A binder for this site on the alpha subunit of ribonucleotide reductase from Salinisphaera faces a mixed chemical problem. An exposed strand offers backbone hydrogen bonds, while the surface around it combines nonpolar side chains with several acidic ones. The binder must cover the greasy parts without leaving charged groups short of water or partners.

Target sequence: MNTSQSNTTPTLESFGDLLAMARAEPDPCRLLTVLVQAEIAYRRRSDGSEALVDEGLLQPVMARDWAVTDSLRLADIVAGADEVTHDWRFLMTAILPGARGRAPTSGECESHLERMATALAIGADLDAFVFFDREGVPARVTNASS

Starting design, an 81-residue minibinder: MRIVLEREREEDVTRYHFDFFDDDDDDEYLGIIILFIPRDQNPRFRIRFIRRGGTVDVTLSYIDRDGRRRTVRVTLRVPPR

The two are predicted to dock like this:
Amino acid sequence: MNTSQSNTTPTLESFGDLLAMARAEPDPCRLLTVLVQAEIAYRRRSDGSEALVDEGLLQPVMARDWAVTDSLRLADIVAGADEVTHDWRFLMTAILPGARGRAPTSGECESHLERMATALAIGADLDAFVFFDREGVPARVTNASS
Amino acid sequence: MRIVLEREREEDVTRYHFDFFDDDDDDEYLGIIILFIPRDQNPRFRIRFIRRGGTVDVTLSYIDRDGRRRTVRVTLRVPPR
């Protein structure tokens, strides 16, 4: 029996782990981030009561890429995000590896950021990305397709 | 520095793409920012930048729907050559 699993996504315990993985890549990486705002909703049930809906509307606010250098820290990313708004809830992240000693091109970063934003808007394939809260703790984000 | 601004209008938002290149060095890619701004807001962007050796500090500002000034600050690394 051949276990041909391509399981290369270990469980991340922190944003620091994500950066450590990126720094271990043979070629320079770019960190892709989407700043996500969440609105918690209430809805009235048929019996007239209100219930907190555990699912909120997730909206992108700003997306950017970062060179993954030895000096990049979560604090830098959080500080930058807070300059945009203090209302953001999550960082939606991806690591884009380079090739042949070079970082990804601008087109590759842009294309991937657009896919991240589209995935968020449609609510599809979100488990392909890692979301972190302000403390760098992984957040489980699932899409309520309603 | 060369800044490419493009916009992509969608149902609920307009995506404003700011691609930053170092036009002194084969248009070397420095970074990208995408802002998601509600449809029909039509912001007026102001962009300022200051080169500091191996970095460029970019400040982008605009007035949002509520009339508040929003500021995005980024530091772009200029690769050594």
């Amino acid at each position: 029996m051949n276990t041909s699993q391509s399981n290369t996504t270990p469980t991340l315990e922190s944003f620091g782990d994500l950066l450590a993985m990126a720094r271990a890549e043979p070629d320079p990486c770019r960190l892709l981030t989407v700043l996500v705002q969440a609105e918690i909703a209430y809805r009235r049930r048929s019996d007239g009561s209100e219930a907190l809906v555990d699912e909120g509307l997730l909206q992108p606010v700003m997306a950017r890429d970062w060179a993954v250098t030895d000096s990049l820290r979560l604090a830098d990313i959080v500080a930058g995000a807070d300059e945009v708004t203090h209302d953001w809830r999550f960082l939606m992240t991806a690591i884009l590896p380079g090739a042949r000693g070079r970082a990804p091109t601008s087109g590759e970063c842009e294309s991937h950021l657009e896919r991240m934003a589209t995935a968020l808007a449609i609510g599809a394939d979100l488990d392909a990305f890692v979301f972190f809260d302000r403390e760098g703790v992984p957040a489980r984000v699932t899409n309520a397709s309603s | 520095m060369r800044i490419v601004l493009e916009r992509e209008r969608e149902e609920d938002v307009t995506r404003y793409h700011f691609d930053f290149f170092d036009d002194d060095d084969d248009d070397e890619y420095l970074g990208i920012i995408i802002l998601f701004i509600p449809r029909d807001q039509n912001p007026r962007f102001r962009i300022r930048f200051i080169r500091r050796g191996g970095t460029v500090d970019v400040t982008l500002s605009y007035i949002d729907r509520d009339g508040r000034r929003r500021t995005v600050r980024v530091t772009l690394r200029v690769p050594p050559r």

All structures here are computed, and every effect on binding is judged from those models rather than measured. Swaps are made in the binder and compared with the baseline, the best design so far. Three-letter residue names refer to the target unless marked as the binder's.

Round 1 changes tyrosine 29 to isoleucine, leucine 30 to glutamine, arginine 73 to glutamate and valine 74 to glutamate. The tyrosine hydrogen-bonds to Asp65 and rests on Ser106, the arginine lies against Glu83, and the leucine and valine graze Arg30 and Arg64, respectively. Is binding likely to strengthen, weaken or hold?

Result: It weakens greatly, by this estimate, and no reliable complex emerges. Losing the tyrosine's hydrogen bond and adding acid near Glu83 are both plausible causes.

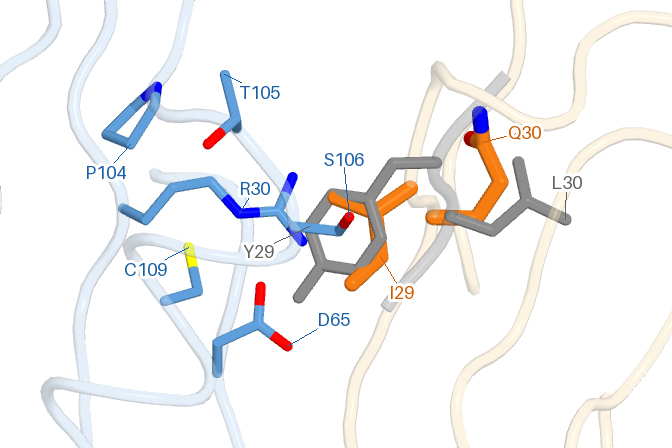
Tyrosine 29 to isoleucine and leucine 30 to glutamine near Arg30, Asp65 and Ser106, with old side chains gray, new ones orange and target residues blue. Dashes in these pictures mark polar contacts in a single prediction; the text follows the consensus of the predictions, so the two can differ.

Round 2 changes histidine 17 to tyrosine and isoleucine 33 to valine. The histidine lies on helical Glu110 and Glu114, hydrogen-bonding to the former, and the isoleucine touches Met62. Should this pair be prioritized?

Result: Yes, predicted binding rises, and this becomes the baseline. The tyrosine covers both glutamates and hydrogen-bonds to Glu114, while valine keeps the Met62 contact. The longer ring may fit the helix better, though neither swap is tested alone.

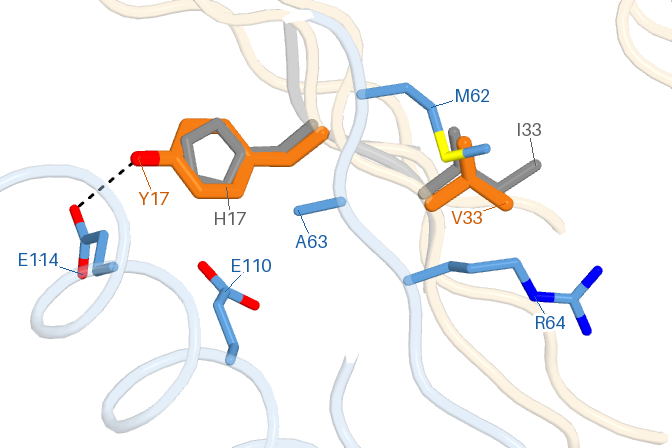
Histidine 17 to tyrosine and isoleucine 33 to valine, with Met62, Glu110 and Glu114.

Round 3 changes glutamate 8 to lysine, phenylalanine 21 to glutamine, isoleucine 34 to tryptophan and phenylalanine 36 to leucine. Position 8 sits near Glu114, 21 touches Ser106, and 34 meets Ala63 and Leu113. The ring at 36 covers Pro60 through Ala63 and Ala117. Should we expect improvement?

Result: No, expect a steep decline, with no dependable pose. Leucine may underfill the nonpolar patch, or tryptophan may crowd it.

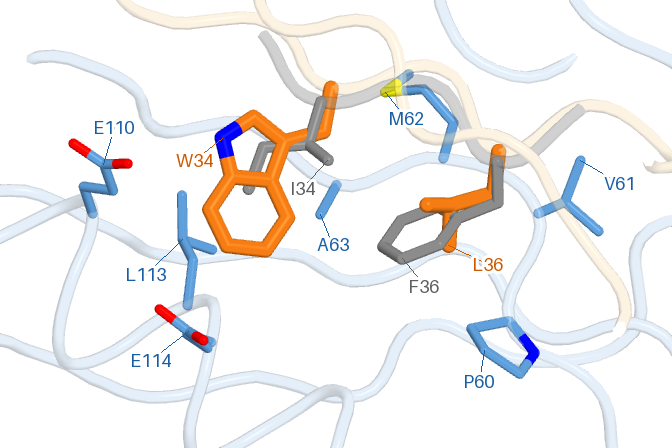
Phenylalanine 36 to leucine and isoleucine 34 to tryptophan, beside Pro60 through Ala63 and Leu113.

Round 4 changes arginine 15 to tryptophan and arginine 73 to aspartate. The first only brushes Glu114, Ala117 and Thr118, while the second forms a salt bridge with Glu83. What is the best estimate for binding?

Result: It is predicted to strengthen, and both swaps carry forward. Tryptophan settles on Glu114 and Ala117, and the binder's Thr75 gains a backbone hydrogen bond to Arg64. These gains presumably outweigh placing aspartate beside the like charge of Glu83.

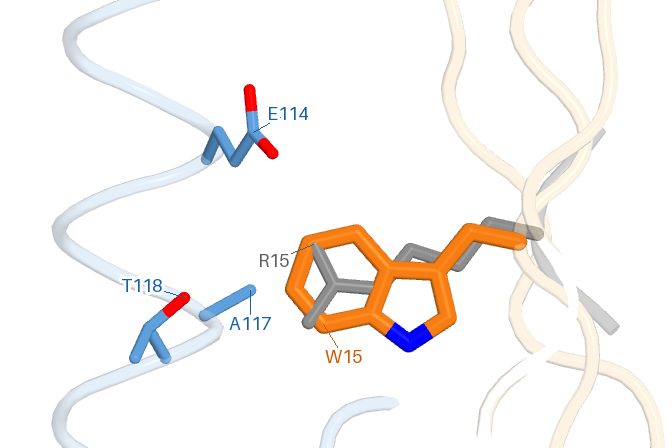
Arginine 15 to tryptophan, with Glu114, Ala117 and Thr118.

Round 5 changes glutamate 8, still near Glu114, to proline, and leucine 76, which grazes Arg64, to asparagine. Is this variant worth prioritizing?

Result: No, modelled binding falls. The binder shifts, bringing the proline onto Leu57 and Ala121, while the asparagine finds no steady partner and the binder's Ile34 leaves Leu113. Proline lacks a backbone NH and may distort its strand.

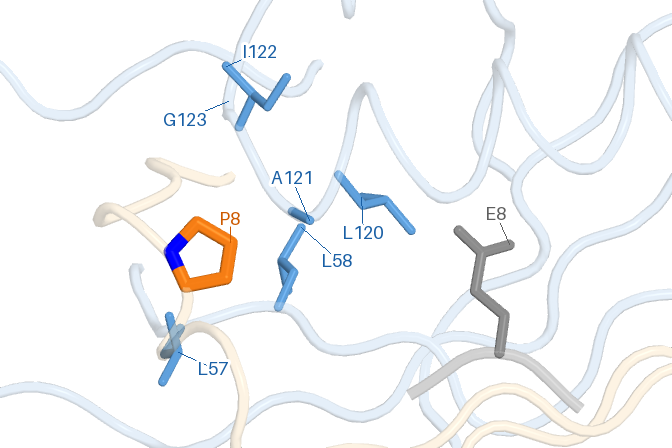
Glutamate 8 to proline near Leu57 and Ala121, with the old binder laid onto the new pose.

Round 6 changes tyrosine 29 to asparagine, leucine 30 to aspartate, aspartate 73 to arginine and valine 74 to isoleucine. The tyrosine bonds to Asp65 amid Arg30, Thr105, Ser106 and Cys109, and the leucine's backbone bonds to Arg30. Positions 73 and 74 adjoin Glu83 and Arg64. Would the binder improve?

Result: No, a large decline is expected, and the docking is uncertain. Asparagine can donate a hydrogen bond but probably lacks tyrosine's reach, although any of these swaps could contribute.

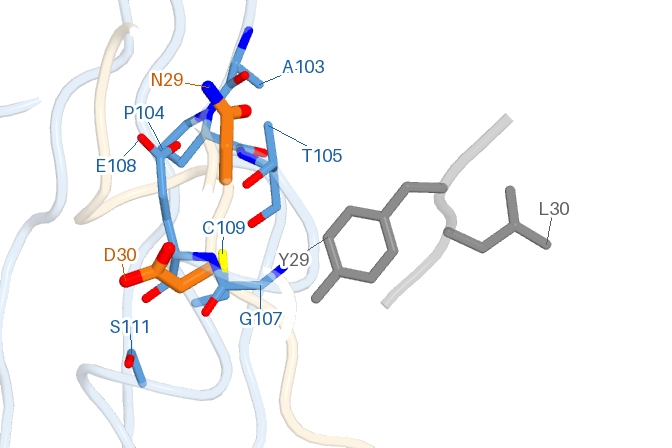
Tyrosine 29 to asparagine and leucine 30 to aspartate near Pro104, Thr105 and Cys109, with the variant laid onto the earlier pose.

Round 7 changes tyrosine 29, the partner of Asp65, to phenylalanine, and phenylalanine 36, which covers Pro60 through Ala63, to alanine. Does binding strengthen, weaken or stay level?

Result: It weakens sharply in the prediction, which finds no trustworthy pose. One swap deletes a hydroxyl and the other a whole ring, and their costs cannot be separated.

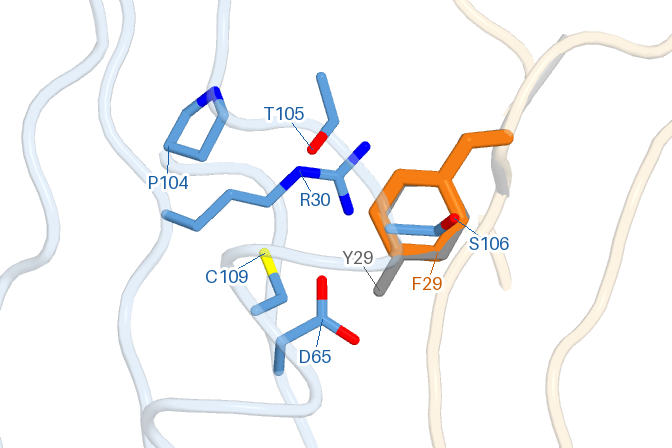
Tyrosine 29 to phenylalanine, with Asp65, Ser106 and Cys109.

Round 8 changes valine 72, which touches Val84, to isoleucine, and aspartate 73, beside Glu83, to proline. Should these be a priority?

Result: Yes, computed binding rises, giving a new baseline. Isoleucine reaches Met62 as well as Val84, and proline rests against Glu83. Fuller nonpolar packing and relief of charge repulsion probably both help.

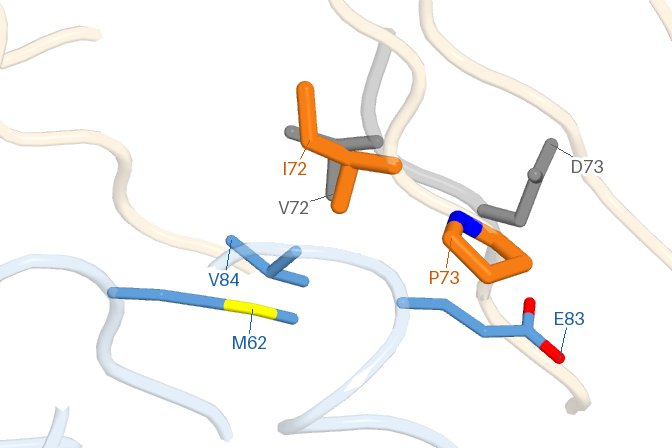
Valine 72 to isoleucine and aspartate 73 to proline, with Met62, Glu83 and Val84.

Round 9 changes tyrosine 29 to glycine and phenylalanine 36 to tyrosine. The old residues contact Asp65 and Ser106, and the patch around Pro60, respectively. Should we expect a better binder?

Result: No, expect a much poorer one. The new tyrosine keeps the phenylalanine's contacts, but glycine loses the Asp65 bond and hardly reaches Ser106. That points to position 29, without clearing the added hydroxyl at 36.

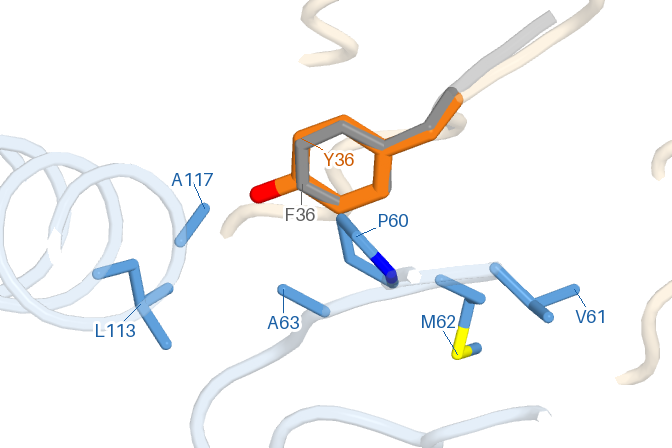
Phenylalanine 36 to tyrosine, with Pro60 through Ala63 and Ala117.

Round 10 changes tyrosine 29, on Asp65 and Ser106, to valine, and leucine 76, at the fringe of Arg64, to alanine. Which way does binding go?

Result: Far down, by this estimate, with no convincing placement of the binder. Valine cannot bond to Asp65 through its side chain, and trimming the leucine might also loosen the binder's fold.

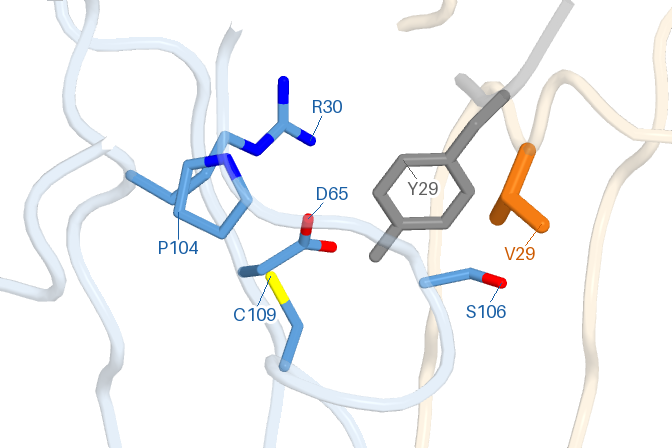
Tyrosine 29 to valine, with Arg30, Asp65 and Ser106.

Round 11 changes leucine 35 to valine and phenylalanine 36 to valine. The leucine lies on Met62, and the phenylalanine spans the neighboring strand residues and Ala117. Does this pair merit priority?

Result: No, predicted binding drops heavily and the complex is unresolved. Valine suits a strand, but is probably too short to cover this surface.

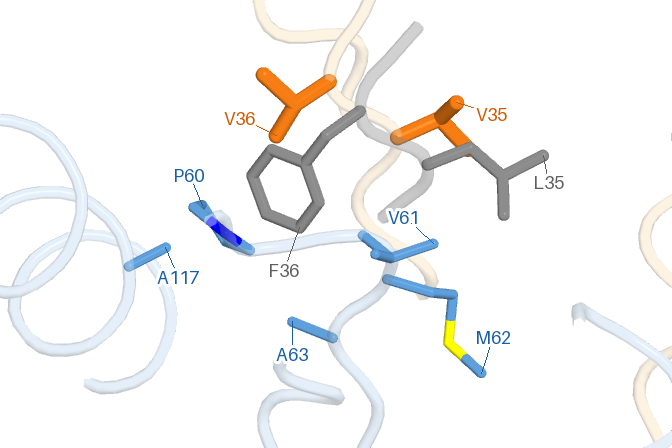
Leucine 35 and phenylalanine 36 each to valine, with Pro60, Met62 and Ala117.

Round 12 changes tyrosine 29 to leucine and leucine 35 to phenylalanine. The former contacts Asp65 and Ser106, the latter Met62. Is improvement likely?

Result: No, a large decline is expected. The new side chains still touch Ser106 and Met62, but position 29 no longer bonds to Asp65, nor the binder's Thr75 to Arg64. Nonpolar contact seems a poor substitute for those hydrogen bonds.

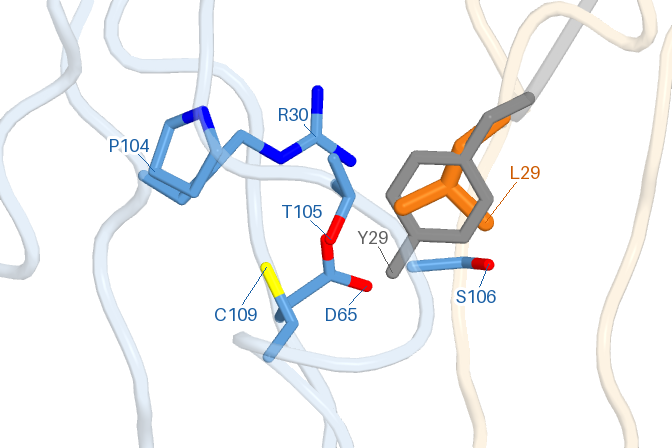
Tyrosine 29 to leucine, with Asp65, Ser106 and Cys109.

Round 13 changes glutamate 6 to arginine and arginine 77 to histidine. Neither has a steady contact in the baseline, though the glutamate lay near Glu110 in the starting design. Will binding strengthen, weaken or hold?

Result: It strengthens, by this estimate, and both swaps are kept. The new arginine forms salt bridges with Glu110 and Glu114, and histidine lies against Ala67 and Thr69. Matching the helix's charge and extending the interface are both reasonable explanations.

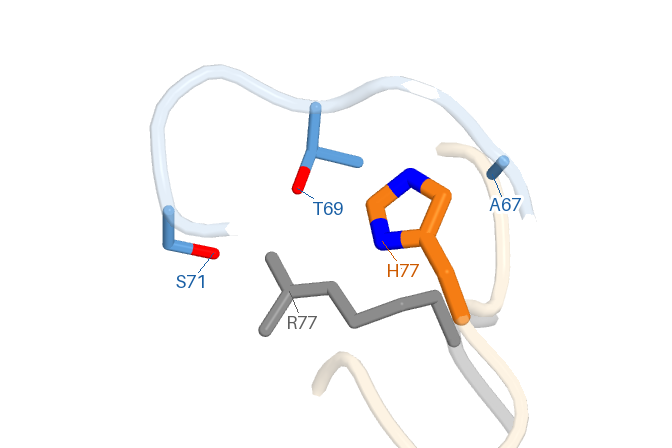
Arginine 77 to histidine, with Ala67, Thr69 and Ser71.

Round 14 changes isoleucine 32 to lysine and isoleucine 34 to phenylalanine. Their backbones pair with Asp65 and Ala63, respectively, and the first also touches Glu110. Should this variant be prioritized?

Result: There is no particular reason, as predicted binding is about unchanged, and the baseline stays. Lysine bonds to Ser106 and Glu110, and phenylalanine meets Leu113 and both helix glutamates. The binder's Arg6 loses its bridge to Glu114, which may offset these gains.

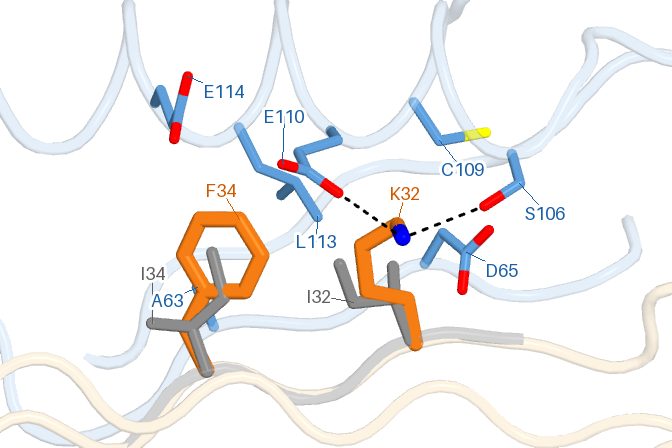
Isoleucine 32 to lysine and isoleucine 34 to phenylalanine, with Ser106, Glu110, Leu113 and Glu114.

Round 15 changes aspartate 19 to glycine, isoleucine 32 to threonine, phenylalanine 49 to tyrosine and threonine 59 to serine. The aspartate sits near Glu110, the isoleucine touches Asp65 and Glu110, and the others have no lasting target contact. Should we expect a gain?

Result: Yes, improvement is expected, and all four enter the baseline. The new threonine keeps the backbone bonds to Asp65 and touches Leu113, while the binder's Phe21 meets Ser106. Removing an acid near Glu110 plausibly helps, but its share is unknown.

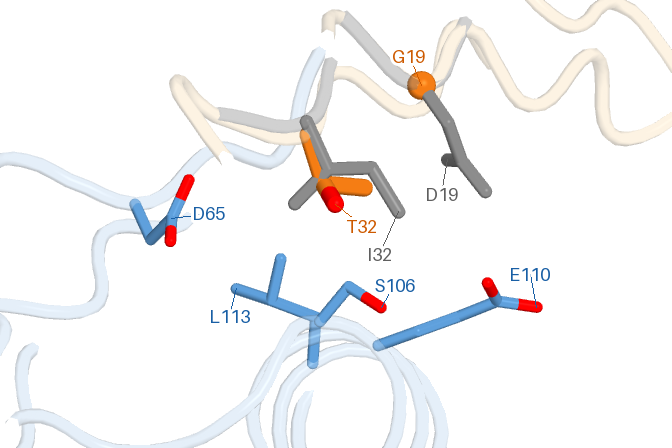
Isoleucine 32 to threonine and aspartate 19 to glycine, with Asp65, Glu110 and Leu113.

Round 16 changes phenylalanine 36, spread over Pro60 through Ala63 and Ala117, to valine, and proline 73, on Glu83, to glutamate. How should binding respond?

Result: It weakens greatly in the model. Valine keeps the backbone bond to Val61 but packs only against Pro60, and glutamate scarcely reaches Glu83. Since an acid at 73 was tolerated earlier, the lost ring is the likelier cause.

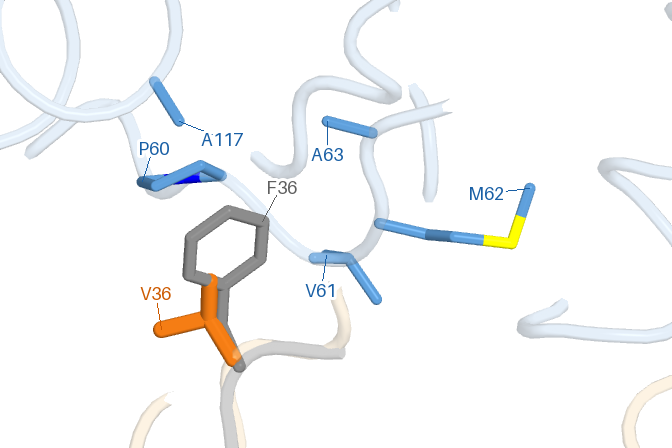
Phenylalanine 36 to valine, with Pro60 through Ala63 and Ala117.

Round 17 changes leucine 35 to glutamate and phenylalanine 36 to valine. Both old side chains lie against Met62, the ring also reaching Ala117. Is this one to prioritize?

Result: No, computed binding falls steeply, with no credible pose. The variant probably both uncovers nonpolar surface and puts a charge against it.

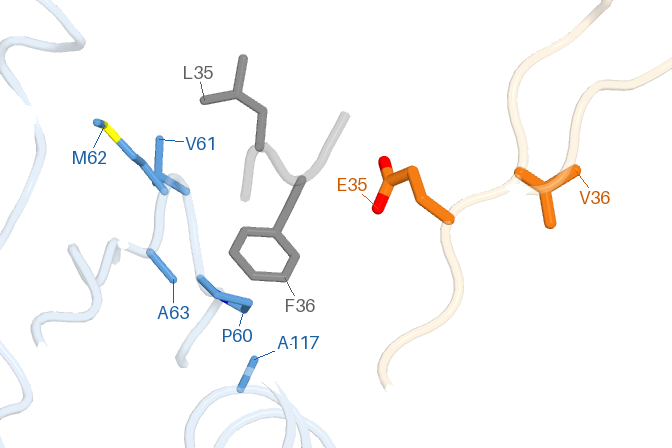
Phenylalanine 36 to valine and leucine 35 to glutamate near Pro60 through Ala63, with the variant laid onto the earlier pose.

Round 18 changes leucine 30, whose backbone bonds to Arg30, to isoleucine, and valine 33, on Met62, to glutamate. Would these improve the binder?

Result: No, expect a large decline. Both contacts survive and glutamate adds a salt bridge to Arg64, but the binder's Ile72 leaves Met62 and its His77 leaves Ala67 and Thr69. A charge beside Met62 may disturb more packing than the bridge repays.

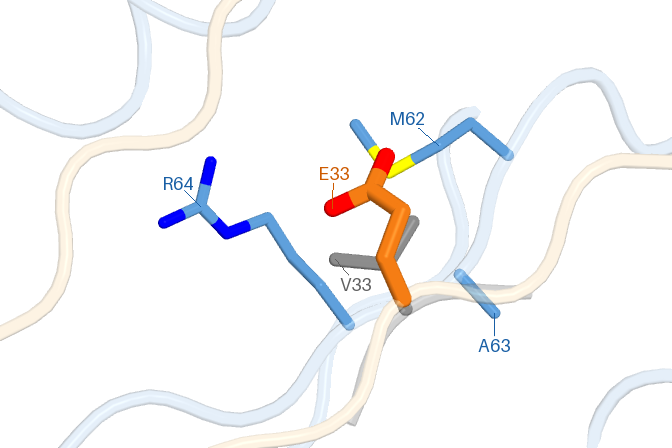
Valine 33 to glutamate, with Met62, Ala63 and Arg64.

Round 19 changes leucine 30 to phenylalanine and phenylalanine 36 to asparagine. The leucine's backbone bonds to Arg30, and the ring covers the patch between Pro60 and Ala117. Is binding strengthened, weakened or preserved?

Result: It is much weakened, by this estimate, and no pose is well supported. A small polar amide seems ill suited to that patch, though bulk at 30 may also interfere.

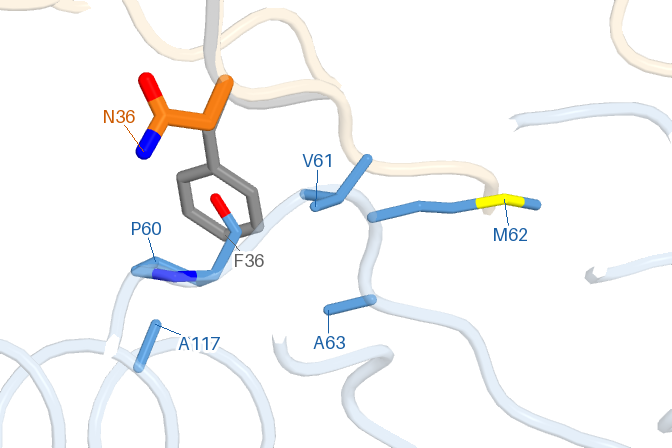
Phenylalanine 36 to asparagine near Pro60 through Ala63, with the variant laid onto the earlier pose.

The best design is the baseline from round 15, which also carries the swaps of rounds 2, 4, 8 and 13. Its modelled interface is confident, and it is predicted to bind far better than the starting design.

Final sequence: MRIVLRREREEDVTWYYFGFFDDDDDDEYLGTVILFIPRDQNPRFRIRYIRRGGTVDVSLSYIDRDGRRRTIPVTLHVPPR

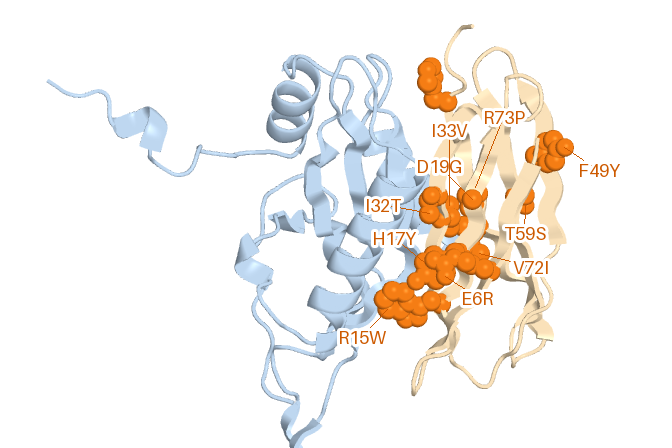
The whole final complex, with the target pale blue, the binder pale orange and side chains that differ from the start as orange spheres.

The predictions favor a binder strand whose backbone at positions 32, 34 and 36 pairs with Asp65, Ala63 and Val61. At one end they favor tyrosine 29, bonded to Asp65, and at the other phenylalanine 36, covering the nonpolar patch. Every variant replacing either fares far worse, though always alongside other swaps. Met62 suits aliphatic side chains at 33, 35 and 72, with proline 73 on Glu83 and histidine 77 on Ala67 and Thr69. The helix bearing Glu110 and Glu114 suits arginine at 6 and aromatic rings at 15 and 17.

The models argue against shrinking the rings at 29 and 36, placing charge against Met62, or putting proline at 8, and they tend to favor fewer acids facing the helix. A new salt bridge is no guarantee of better predicted binding when it comes at the expense of existing contacts.